# Changing a helical minibinder against a Streptococcus sensor histidine kinase

The target is a sensor histidine kinase from Streptococcus, possibly just one domain of it.

Target sequence: MIAVLLLTWFLFYRPSRKISQSFSRLSAYVTSVGNREETQAPTDLAYDEFNQVSQMSQMIESSRHSQELFFQNSYHELRTPNMSIQGYAEAIQAGVMDSQEASKVILSESTRMLTLVDEILTLSKRKPARPNCRASRFL

Starting binder: DEEEELEERAIALGERLQELHARLKELARRIAEADGDGDEDAEEFRREFVETANEFGEALGDVQEIAREFKELLA

Computed backbone of the complex, before any changes:
Amino acid sequence: MIAVLLLTWFLFYRPSRKISQSFSRLSAYVTSVGNREETQAPTDLAYDEFNQVSQMSQMIESSRHSQELFFQNSYHELRTPNMSIQGYAEAIQAGVMDSQEASKVILSESTRMLTLVDEILTLSKRKPARPNCRASRFL
Amino acid sequence: DEEEELEERAIALGERLQELHARLKELARRIAEADGDGDEDAEEFRREFVETANEFGEALGDVQEIAREFKELLA
Repeated sequence: MIAVLLLTWFLFYRPSRKISQSFSRLSAYVTSVGNREETQAPTDLAYDEFNQVSQMSQMIESSRHSQELFFQNSYHELRTPNMSIQGYAEAIQAGVMDSQEASKVILSESTRMLTLVDEILTLSKRKPARPNCRASRFL
Repeated sequence: DEEEELEERAIALGERLQELHARLKELARRIAEADGDGDEDAEEFRREFVETANEFGEALGDVQEIAREFKELLA
């Protein structure tokens, strides 16, 4: 009776503490990422599985930050061509610019903007939480 | 499910922009060819082109807002 209890305690308690400590450290890192704090991912966790999750979390944060900058830059990069398209459209309507020349400019700008919009849509569909656990996702 | 709704709006907006761009291409071609038609045909194509360009510009404004909303979701 007592030997069974001690063996059960030893087998269950010791590994459970290691898992709990690794989970706590990983949970703290994930929380700091959620709060947008710059902290280092833990690299000396008790099990390879936890270290793999830590590495995955670090890659997700790097991907999330890159995506955030892309959307911020895209917001700013759309403004000037948009104003240009509308300005040239007004110039045609007011008769102050040749419509053949202005329409070529508008078409060129709108083509470029459609490419940027396609990049925005493509990136919006990506899941930053899964950056290729096995590196075969990009196809 | 805010993220999914935003993605659906973005997809619909991208399709609208592609449609508007295709109309801009067609109208630009007709404007370039209009020296053989009359001032009234060229004037109609020009007016439609301006309207379509303004619609494209408004849709780009909506894309700017969607990009800002995606940035906030990632923040």

Every structure and binding verdict here comes from computation, not from experiment.

## Mutant 1: I11R, R46K, F70V, L74V

The starting binder is our template, the design to beat. Its Ile11 rests on target Lys125, Arg46 on target Ser99, and Phe70 on target Phe71 and Ser124. Binder Leu74 lies against target Arg64, Gln67, Glu68 and Phe71.

This mutant is far less likely to bind, by the model, and gets no reliable placement on the target. The two valines may leave the end of helix 2 underpacked, but any of the four changes could contribute.

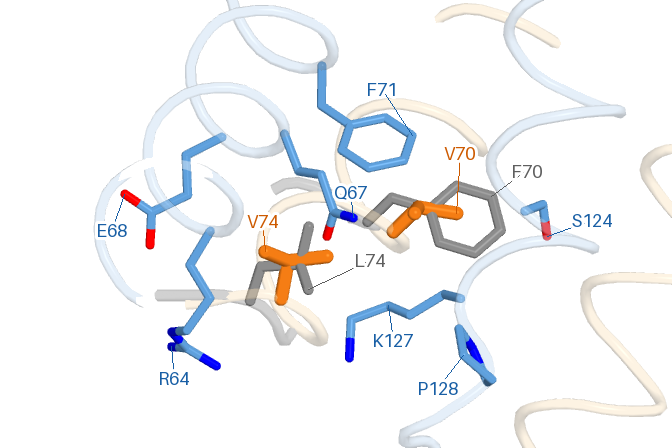
L74V and F70V near target Arg64, Glu68, Phe71 and Ser124, with old side chains gray, new ones orange and target residues blue. In every panel, a dashed line is a polar contact in that particular model; some don't hold up in repeat predictions, and the text doesn't count them.

## Mutant 2: R46Q, R68D, K71I

Along helix 2 of the template, Arg46 touches target Ser99, Arg68 leans on target Tyr75, and Lys71 meets target Glu68 and Gln72.

The mutant scores far below the template. Binder Gln46 hydrogen-bonds to target Ser99 and reaches Ile92, but Asp68 only grazes target Tyr75, and Ile71 shifts to target Phe71. Binder Gly57 also loses its backbone hydrogen bond to target Asn82. Aspartate is probably too short to cover the tyrosine ring as arginine does.

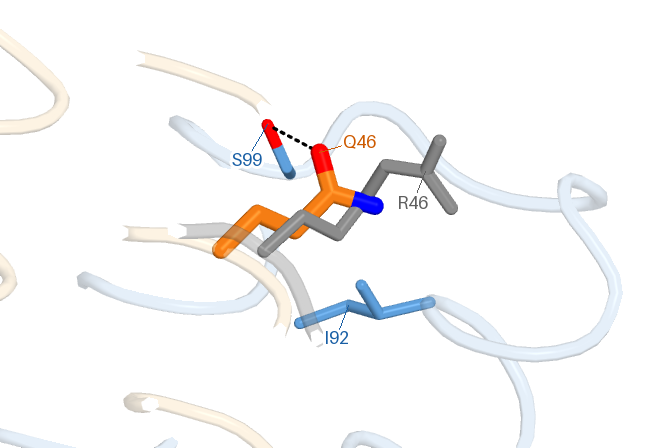
R46Q with target Ile92 and Ser99.

## Mutant 3: A10V, R46L, L60W, L74I

Binder Ala10 just brushes target Leu121, while Leu60 sits mid-interface on target Asn82 and Met113. Binder Arg46 and Leu74 hold opposite ends of helix 2, at target Ser99 and the patch around target Phe71.

These changes are predicted to diminish binding sharply, and no dependable complex emerges. Tryptophan may be too bulky for the middle of the interface, though it isn't tested alone.

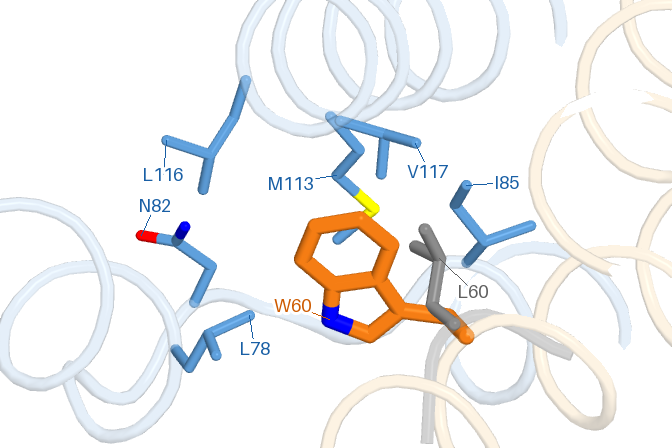
L60W among target Leu78, Asn82, Ile85, Met113 and Val117.

## Mutant 4: H21M, F49Y, F70L, L73E

Binder His21 hydrogen-bonds to target Thr111 and touches Ser110 and Leu114. Binder Phe49 nestles among target Ile92, Ser103 and Ile106, and Phe70 meets target Phe71 and Ser124. Binder Leu73 has no lasting contact.

The result scores well below the template, with its position on the target uncertain. Methionine cannot replace the histidine's hydrogen bond, and tyrosine brings a hydroxyl to a largely greasy spot. Either could be costly.

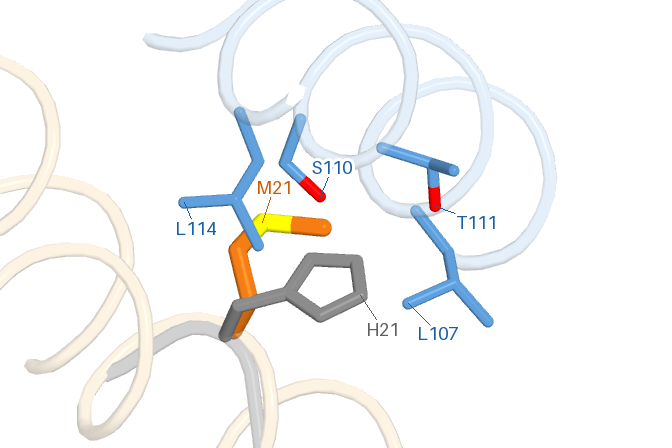
H21M, laid onto the template's pose, beside target Ser110, Thr111 and Leu114.

## Mutant 5: L24M, A28L, L60F, V63A

In helix 1, binder Leu24 and Ala28 lie at the fringe of target Leu107. In helix 2, Leu60 contacts target Asn82 and Met113, and Val63 contacts target Leu78 and Val117.

By the model, this mutant is much less likely to bind, and it finds no trustworthy pose. A second aromatic at binder position 60 suggests crowding, although shrinking Val63 may also remove useful packing.

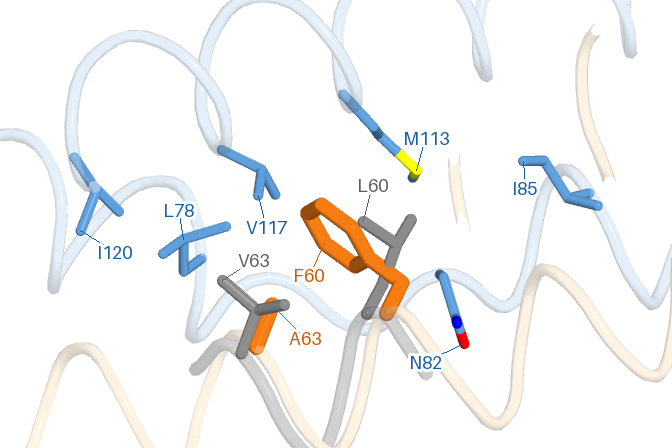
L60F and V63A near target Leu78, Asn82, Met113 and Val117.

## Mutant 6: Q64T, K71E

Binder Gln64 lies on target Tyr75 and Leu78 and hydrogen-bonds to the tyrosine's backbone. Binder Lys71 sits against target Glu68 and Gln72.

The pair is predicted to diminish binding. Binder Thr64 keeps the packing without the hydrogen bond. Binder Glu71 forms hydrogen bonds to target Gln72 and Tyr75, but puts its negative charge next to target Glu68. That repulsion, perhaps with threonine's shorter reach, plausibly outweighs the new bonds.

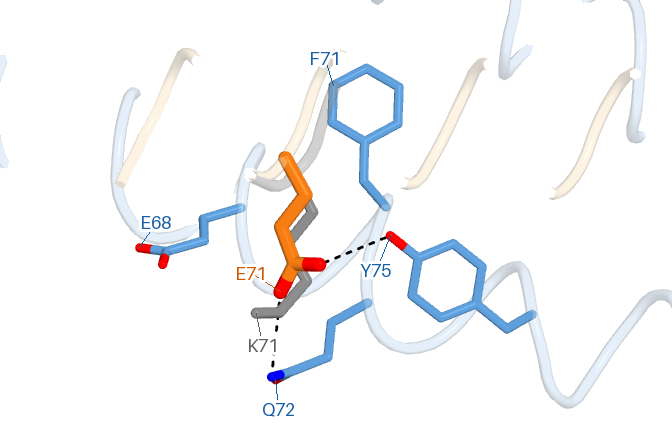
K71E with target Glu68, Phe71, Gln72 and Tyr75.

## Mutant 7: F56Y, L74F

Binder Phe56 fits against target Ile85, Ser110 and Met113. Binder Leu74 covers target Arg64, Gln67, Glu68 and Phe71, with a backbone hydrogen bond to the arginine.

The mutant falls far below the template in score, and the model cannot place it with confidence. Burying a hydroxyl at binder position 56 could be expensive, but its effect can't be separated from that of L74F.

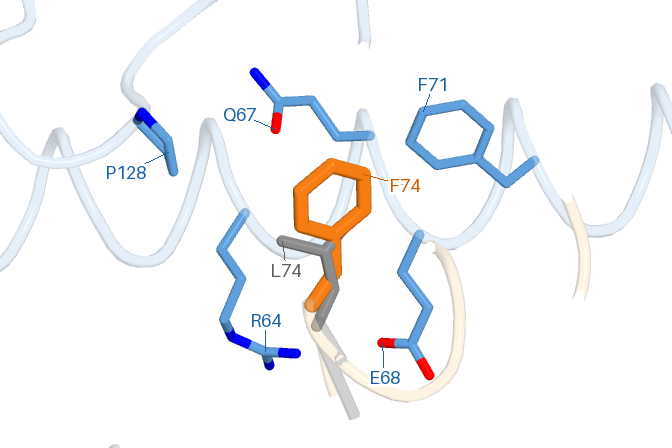
L74F, laid onto the template's pose, beside target Arg64, Gln67, Glu68 and Phe71.

## Mutant 8: L24I, K25S, L60I, Q64T

Binder Lys25 rests on target Leu107, which Leu24 only skims. Across the binder, Leu60 touches target Asn82 and Met113, and Gln64 touches target Tyr75 and Leu78.

A large drop in binding is predicted. Binder Ile24 now meets target Leu107, while Ser25 nearly lets go of it. Binder Ile60 and Thr64 keep their neighbors, yet Ala53, Val63 and Arg68 lose contact with target Ile106, Leu78 and Tyr75, respectively. Two side chains that branch close to the backbone may disturb how helix 2 sits.

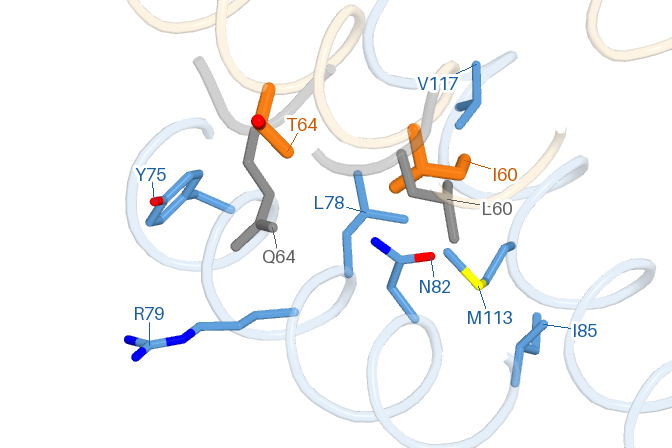
L60I and Q64T near target Tyr75, Leu78, Asn82 and Met113.

## Mutant 9: A53L, L74I

Binder Ala53 presses its lone methyl against target Ile106, and Leu74 occupies the target patch from Arg64 to Phe71.

This one is far less likely to bind, by the model, with no convincing pose. There may be no room for leucine at position 53. Then again, every mutant so far with valine or isoleucine at 74 has also scored poorly.

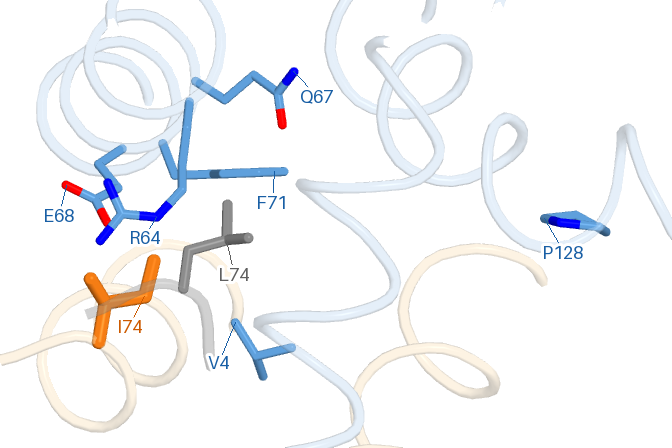
L74I with target Arg64, Gln67, Glu68 and Phe71.

## Mutant 10: A28Q, G57S

Binder Ala28 scarcely reaches target Ser103 and Leu107. Binder Gly57, lacking a side chain, offers only a backbone hydrogen bond to target Asn82.

The mutant scores above the template and replaces it, so both changes carry forward. Binder Gln28 stretches across target Ser103, Lys104 and Leu107. Binder Ser57 keeps the backbone bond and adds hydrogen bonds to target Asn82 and Gln86, and Val63 picks up target Ile120. Both changes appear to fill gaps, with the small hydroxyl well matched to the target's amides.

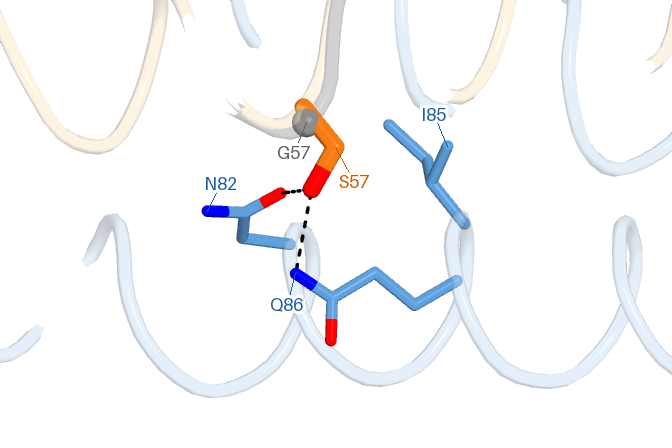
G57S with target Asn82, Ile85 and Gln86.

## Mutant 11: F56L, L60P, A67L, L74V

In the new template, Phe56 touches target Ile85 and Ser110, and Leu60 touches target Asn82 and Met113. Binder Ala67 hovers near target Phe71 and Ile120, while Leu74 covers its usual patch.

The combination is less likely to bind, by the model. Binder Leu67 reaches both neighbors and Pro60 adds target Leu78, but Leu56 loses target Ile85 and Val74 makes no stable contact. Helix 1 both gains and sheds contacts. The two trimmed side chains, and proline's tendency to distort helices, could explain the loss.

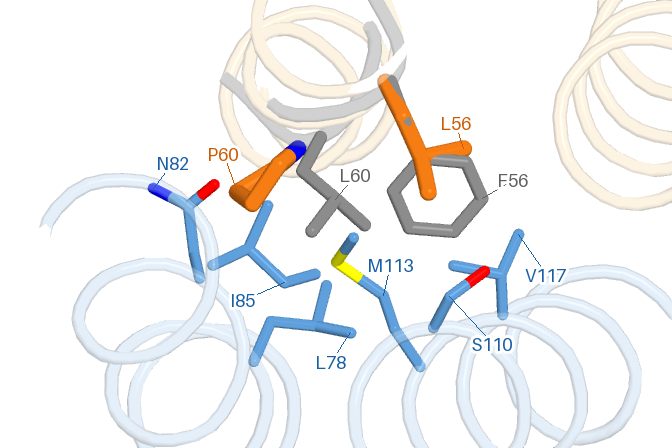
L60P and F56L near target Leu78, Asn82, Ile85, Ser110 and Met113.

## Mutant 12: I11M, I31N, F56W, A75S

Binder Ile11 touches target Lys125, Ile31 packs and backbone-bonds with target Gln100, and Phe56 meets target Ile85 and Ser110. The binder's terminal Ala75 lies loosely near target Arg36, Arg64 and Glu68.

These changes are predicted to diminish binding greatly. Binder Met11 keeps its partner, Ser75 gains a backbone bond to target Arg36, and Trp56 extends to target Leu114. However, Asn31 almost leaves target Gln100, Gln18 loses target Leu114, and Gln28 trades packing on target Ser103 and Lys104 for a hydrogen bond to the serine. The larger ring may be nudging helix 1 aside.

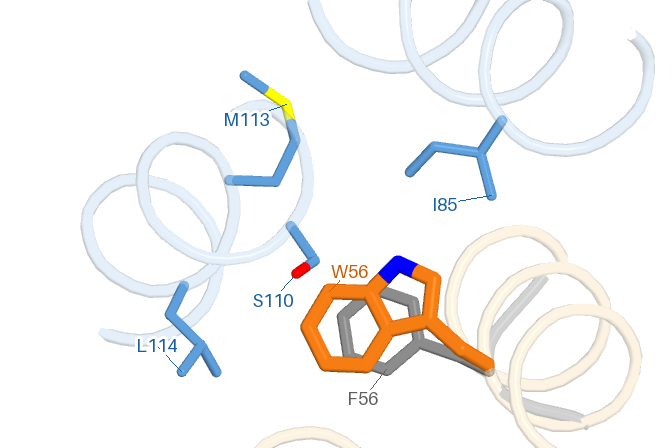
F56W among target Ile85, Ser110, Met113 and Leu114.

## Mutant 13: L17M, S57D, A67L, A75P

Binder Leu17 sits on target Val117, and Ser57 hydrogen-bonds to target Asn82 and Gln86. Binder Ala67 and Ala75 make only glancing contacts, near target Phe71 and Arg64 respectively.

The mutant scores far below the template. Binder Met17 holds target Val117, Leu67 reaches target Phe71 and Ile120, and Pro75 has no steady partner. Binder Asp57 loses serine's hydrogen bonds, and Gln64 loses its bond to target Tyr75. A larger, charged side chain probably fits poorly in the serine's niche.

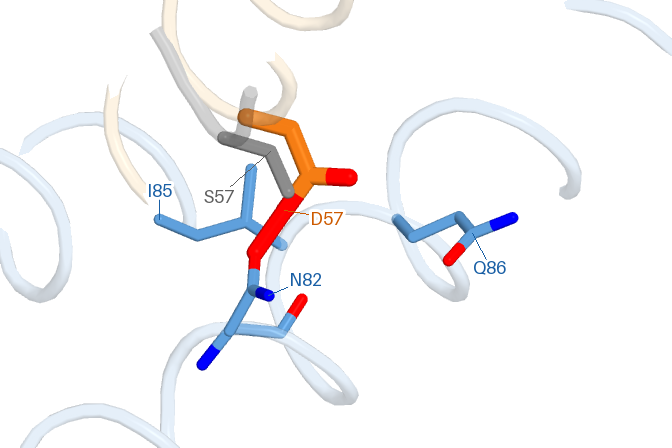
S57D with target Asn82, Ile85 and Gln86.

## Mutant 14: H21N, A67V, K71A

Binder His21 hydrogen-bonds to target Thr111, beside Ser110 and Leu114. Binder Ala67 falls just short of target Phe71 and Ile120, and Lys71 touches target Gln72.

This set is predicted to boost binding, and it becomes the template. Binder Asn21 hydrogen-bonds to both target Ser110 and Thr111. Binder Val67 tucks among target Phe71, Ser74, Tyr75 and Ile120, while Ala71 largely withdraws and Val63 loses target Val117 and Ile120. An amide seems well suited to the paired hydroxyls, though the credit cannot be divided.

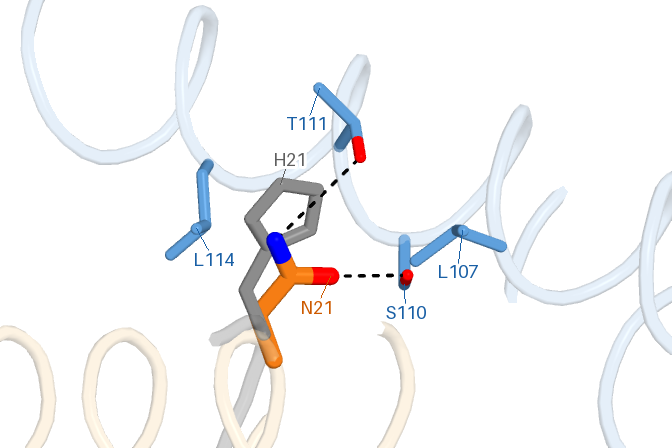
H21N with target Leu107, Ser110, Thr111 and Leu114.

## Mutant 15: I31V, F70L, L74Y

Binder Ile31 engages target Gln100, and Phe70 meets target Phe71 and Ser124. Binder Leu74 now reaches target Pro128 as well as its usual patch.

The mutant scores about level with the template, which stays. Binder Val31 moves to target Ser99, Leu70 keeps only target Phe71, and Tyr74 covers target Arg64, Gln67, Glu68 and Phe71. Position 74 can evidently take a ring, which shifts suspicion in mutant 7 toward F56Y. Likewise, F70L looks less guilty in mutant 4.

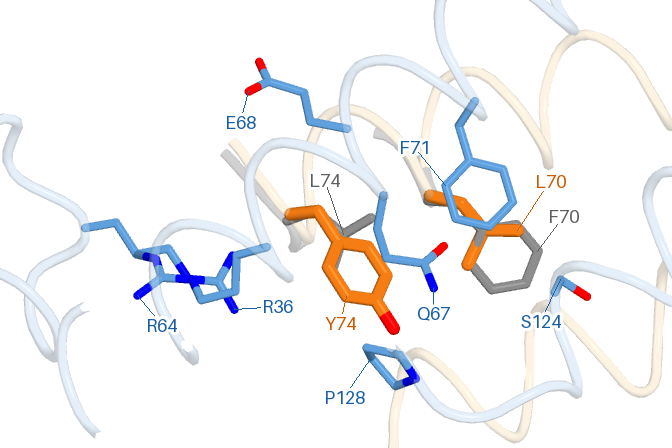
L74Y and F70L near target Arg64, Gln67, Glu68, Phe71 and Ser124.

## Mutant 16: E3W, E4D, A10L, Q64M

Binder Glu3 and Glu4 have no regular partners, and Ala10 only brushes target Leu121. Binder Gln64 lies on target Tyr75 and Leu78, hydrogen-bonded to the tyrosine's backbone.

By the model, this mutant is more likely to bind, so it is the new template. Binder Trp3 settles among target Phe71, Ser124, Lys127 and Pro128 and hydrogen-bonds to the serine's backbone. Binder Asp4 forms a salt bridge with target Lys127, Leu10 covers target Ile120 and Leu121, and Met64 extends to target Arg79. The gain probably comes from engaging the start of helix 1, and Gln64's hydrogen bond appears dispensable.

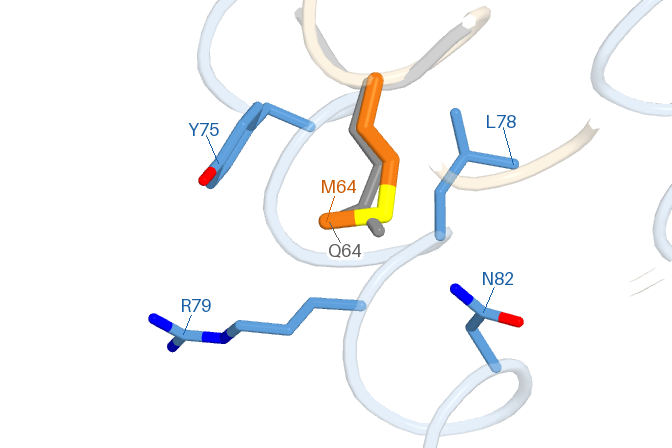
Q64M with target Tyr75, Leu78, Arg79 and Asn82.

## Mutant 17: R46I, V67A

Binder Arg46 touches target Ile92 and hydrogen-bonds to Ser99. Binder Val67 sits among target Phe71, Ser74, Tyr75 and Ile120.

Predicted binding is essentially unchanged, and the template is kept. Binder Ile46 retains only packing on target Ser99, Ala67 hardly reaches the target, and Phe49 loses target Ile92. The contacts don't explain why this costs so little, but neither original side chain seems essential here.

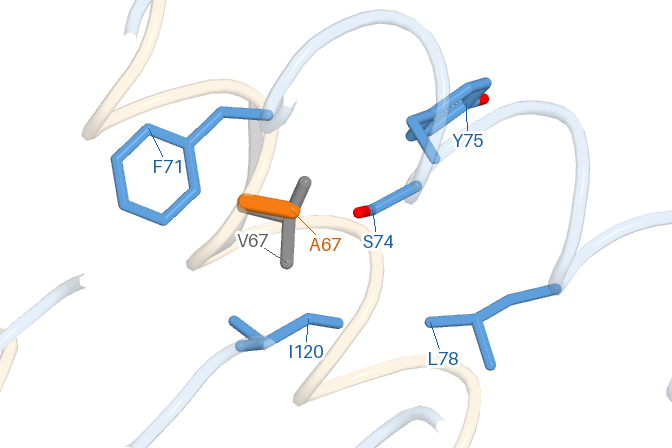
V67A near target Phe71, Ser74, Tyr75 and Ile120.

## Mutant 18: L17V, L24I, D35Q

Binder Leu17 rests on target Val117, Leu24 skims target Leu107 and Ser110, and Asp35 sits in the binder's loop without a partner.

This mutant is about as likely to bind as the template, by the model, and isn't adopted. Binder Val17 switches to target Leu114, Ile24 settles on target Leu107, and Gln35 stays free. This face seems to tolerate modest hydrophobic swaps, so L24I probably isn't the main problem in mutant 8.

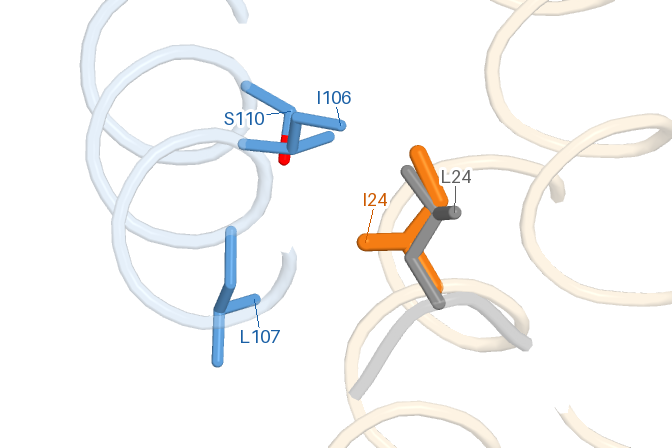
L24I with target Ile106, Leu107 and Ser110.

## Mutant 19: A32E, D35Y, A75S

All three positions are peripheral. Binder Ala32 grazes target Gln100, Asp35 has no stable contact, and Ala75 lies near target Arg36 and Glu68.

The score roughly matches the template's, so nothing carries forward. Binder Glu32 gains a salt bridge to target Lys104, while Tyr35 and Ser75 make only faint contact. A salt bridge at the rim likely earns little because water competes for both charges.

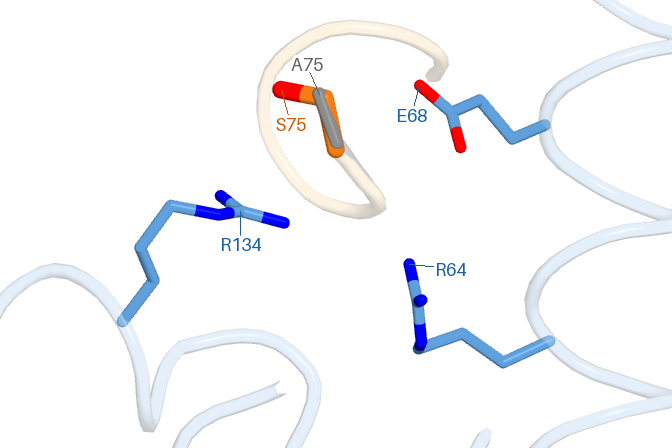
A75S near target Arg64, Glu68 and Arg134.

## What this target wants from a binder

The best design is mutant 16, which scores far above the starting binder. It carries E3W, E4D, A10L, H21N, A28Q, G57S, Q64M, A67V and K71A.

Final binder: DEWDELEERLIALGERLQELNARLKELQRRIAEADGDGDEDAEEFRREFVETANEFSEALGDVMEIVREFAELLA

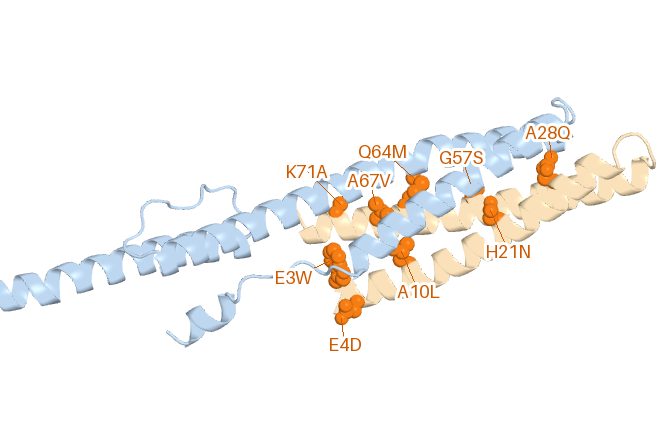
The whole final complex, with the target pale blue, the binder pale orange and side chains that differ from the start as orange spheres.

The predictions favor a long hydrophobic face with polar groups at specific spots, though every change was judged alongside others. In the center, keep binder Phe49 against target Ile92 and Ile106, Phe56 against target Ile85 and Met113, and Leu60 against target Leu78 and Met113. Every mutant replacing one of these scores lower.

Around that center, the model prefers a small hydroxyl at binder position 57 for target Asn82 and Gln86, and an amide at 21 for target Ser110 and Thr111. Long side chains suit position 28, over target Leu107, and position 64, over target Tyr75. At the start of helix 1, it favors a large aromatic at 3 by target Phe71 and Pro128, an acid at 4 for target Lys127, and leucine at 10 on target Ile120 and Leu121. Position 74 accepts leucine or tyrosine, while 17, 24, 46, 67 and the loop allow some variation.

The predictions argue against extra bulk at binder positions 53, 56 and 60, and against valine or isoleucine at 74. They also disfavor aspartate at 57 or 68, threonine at 64, and a negative charge at 71 beside target Glu68.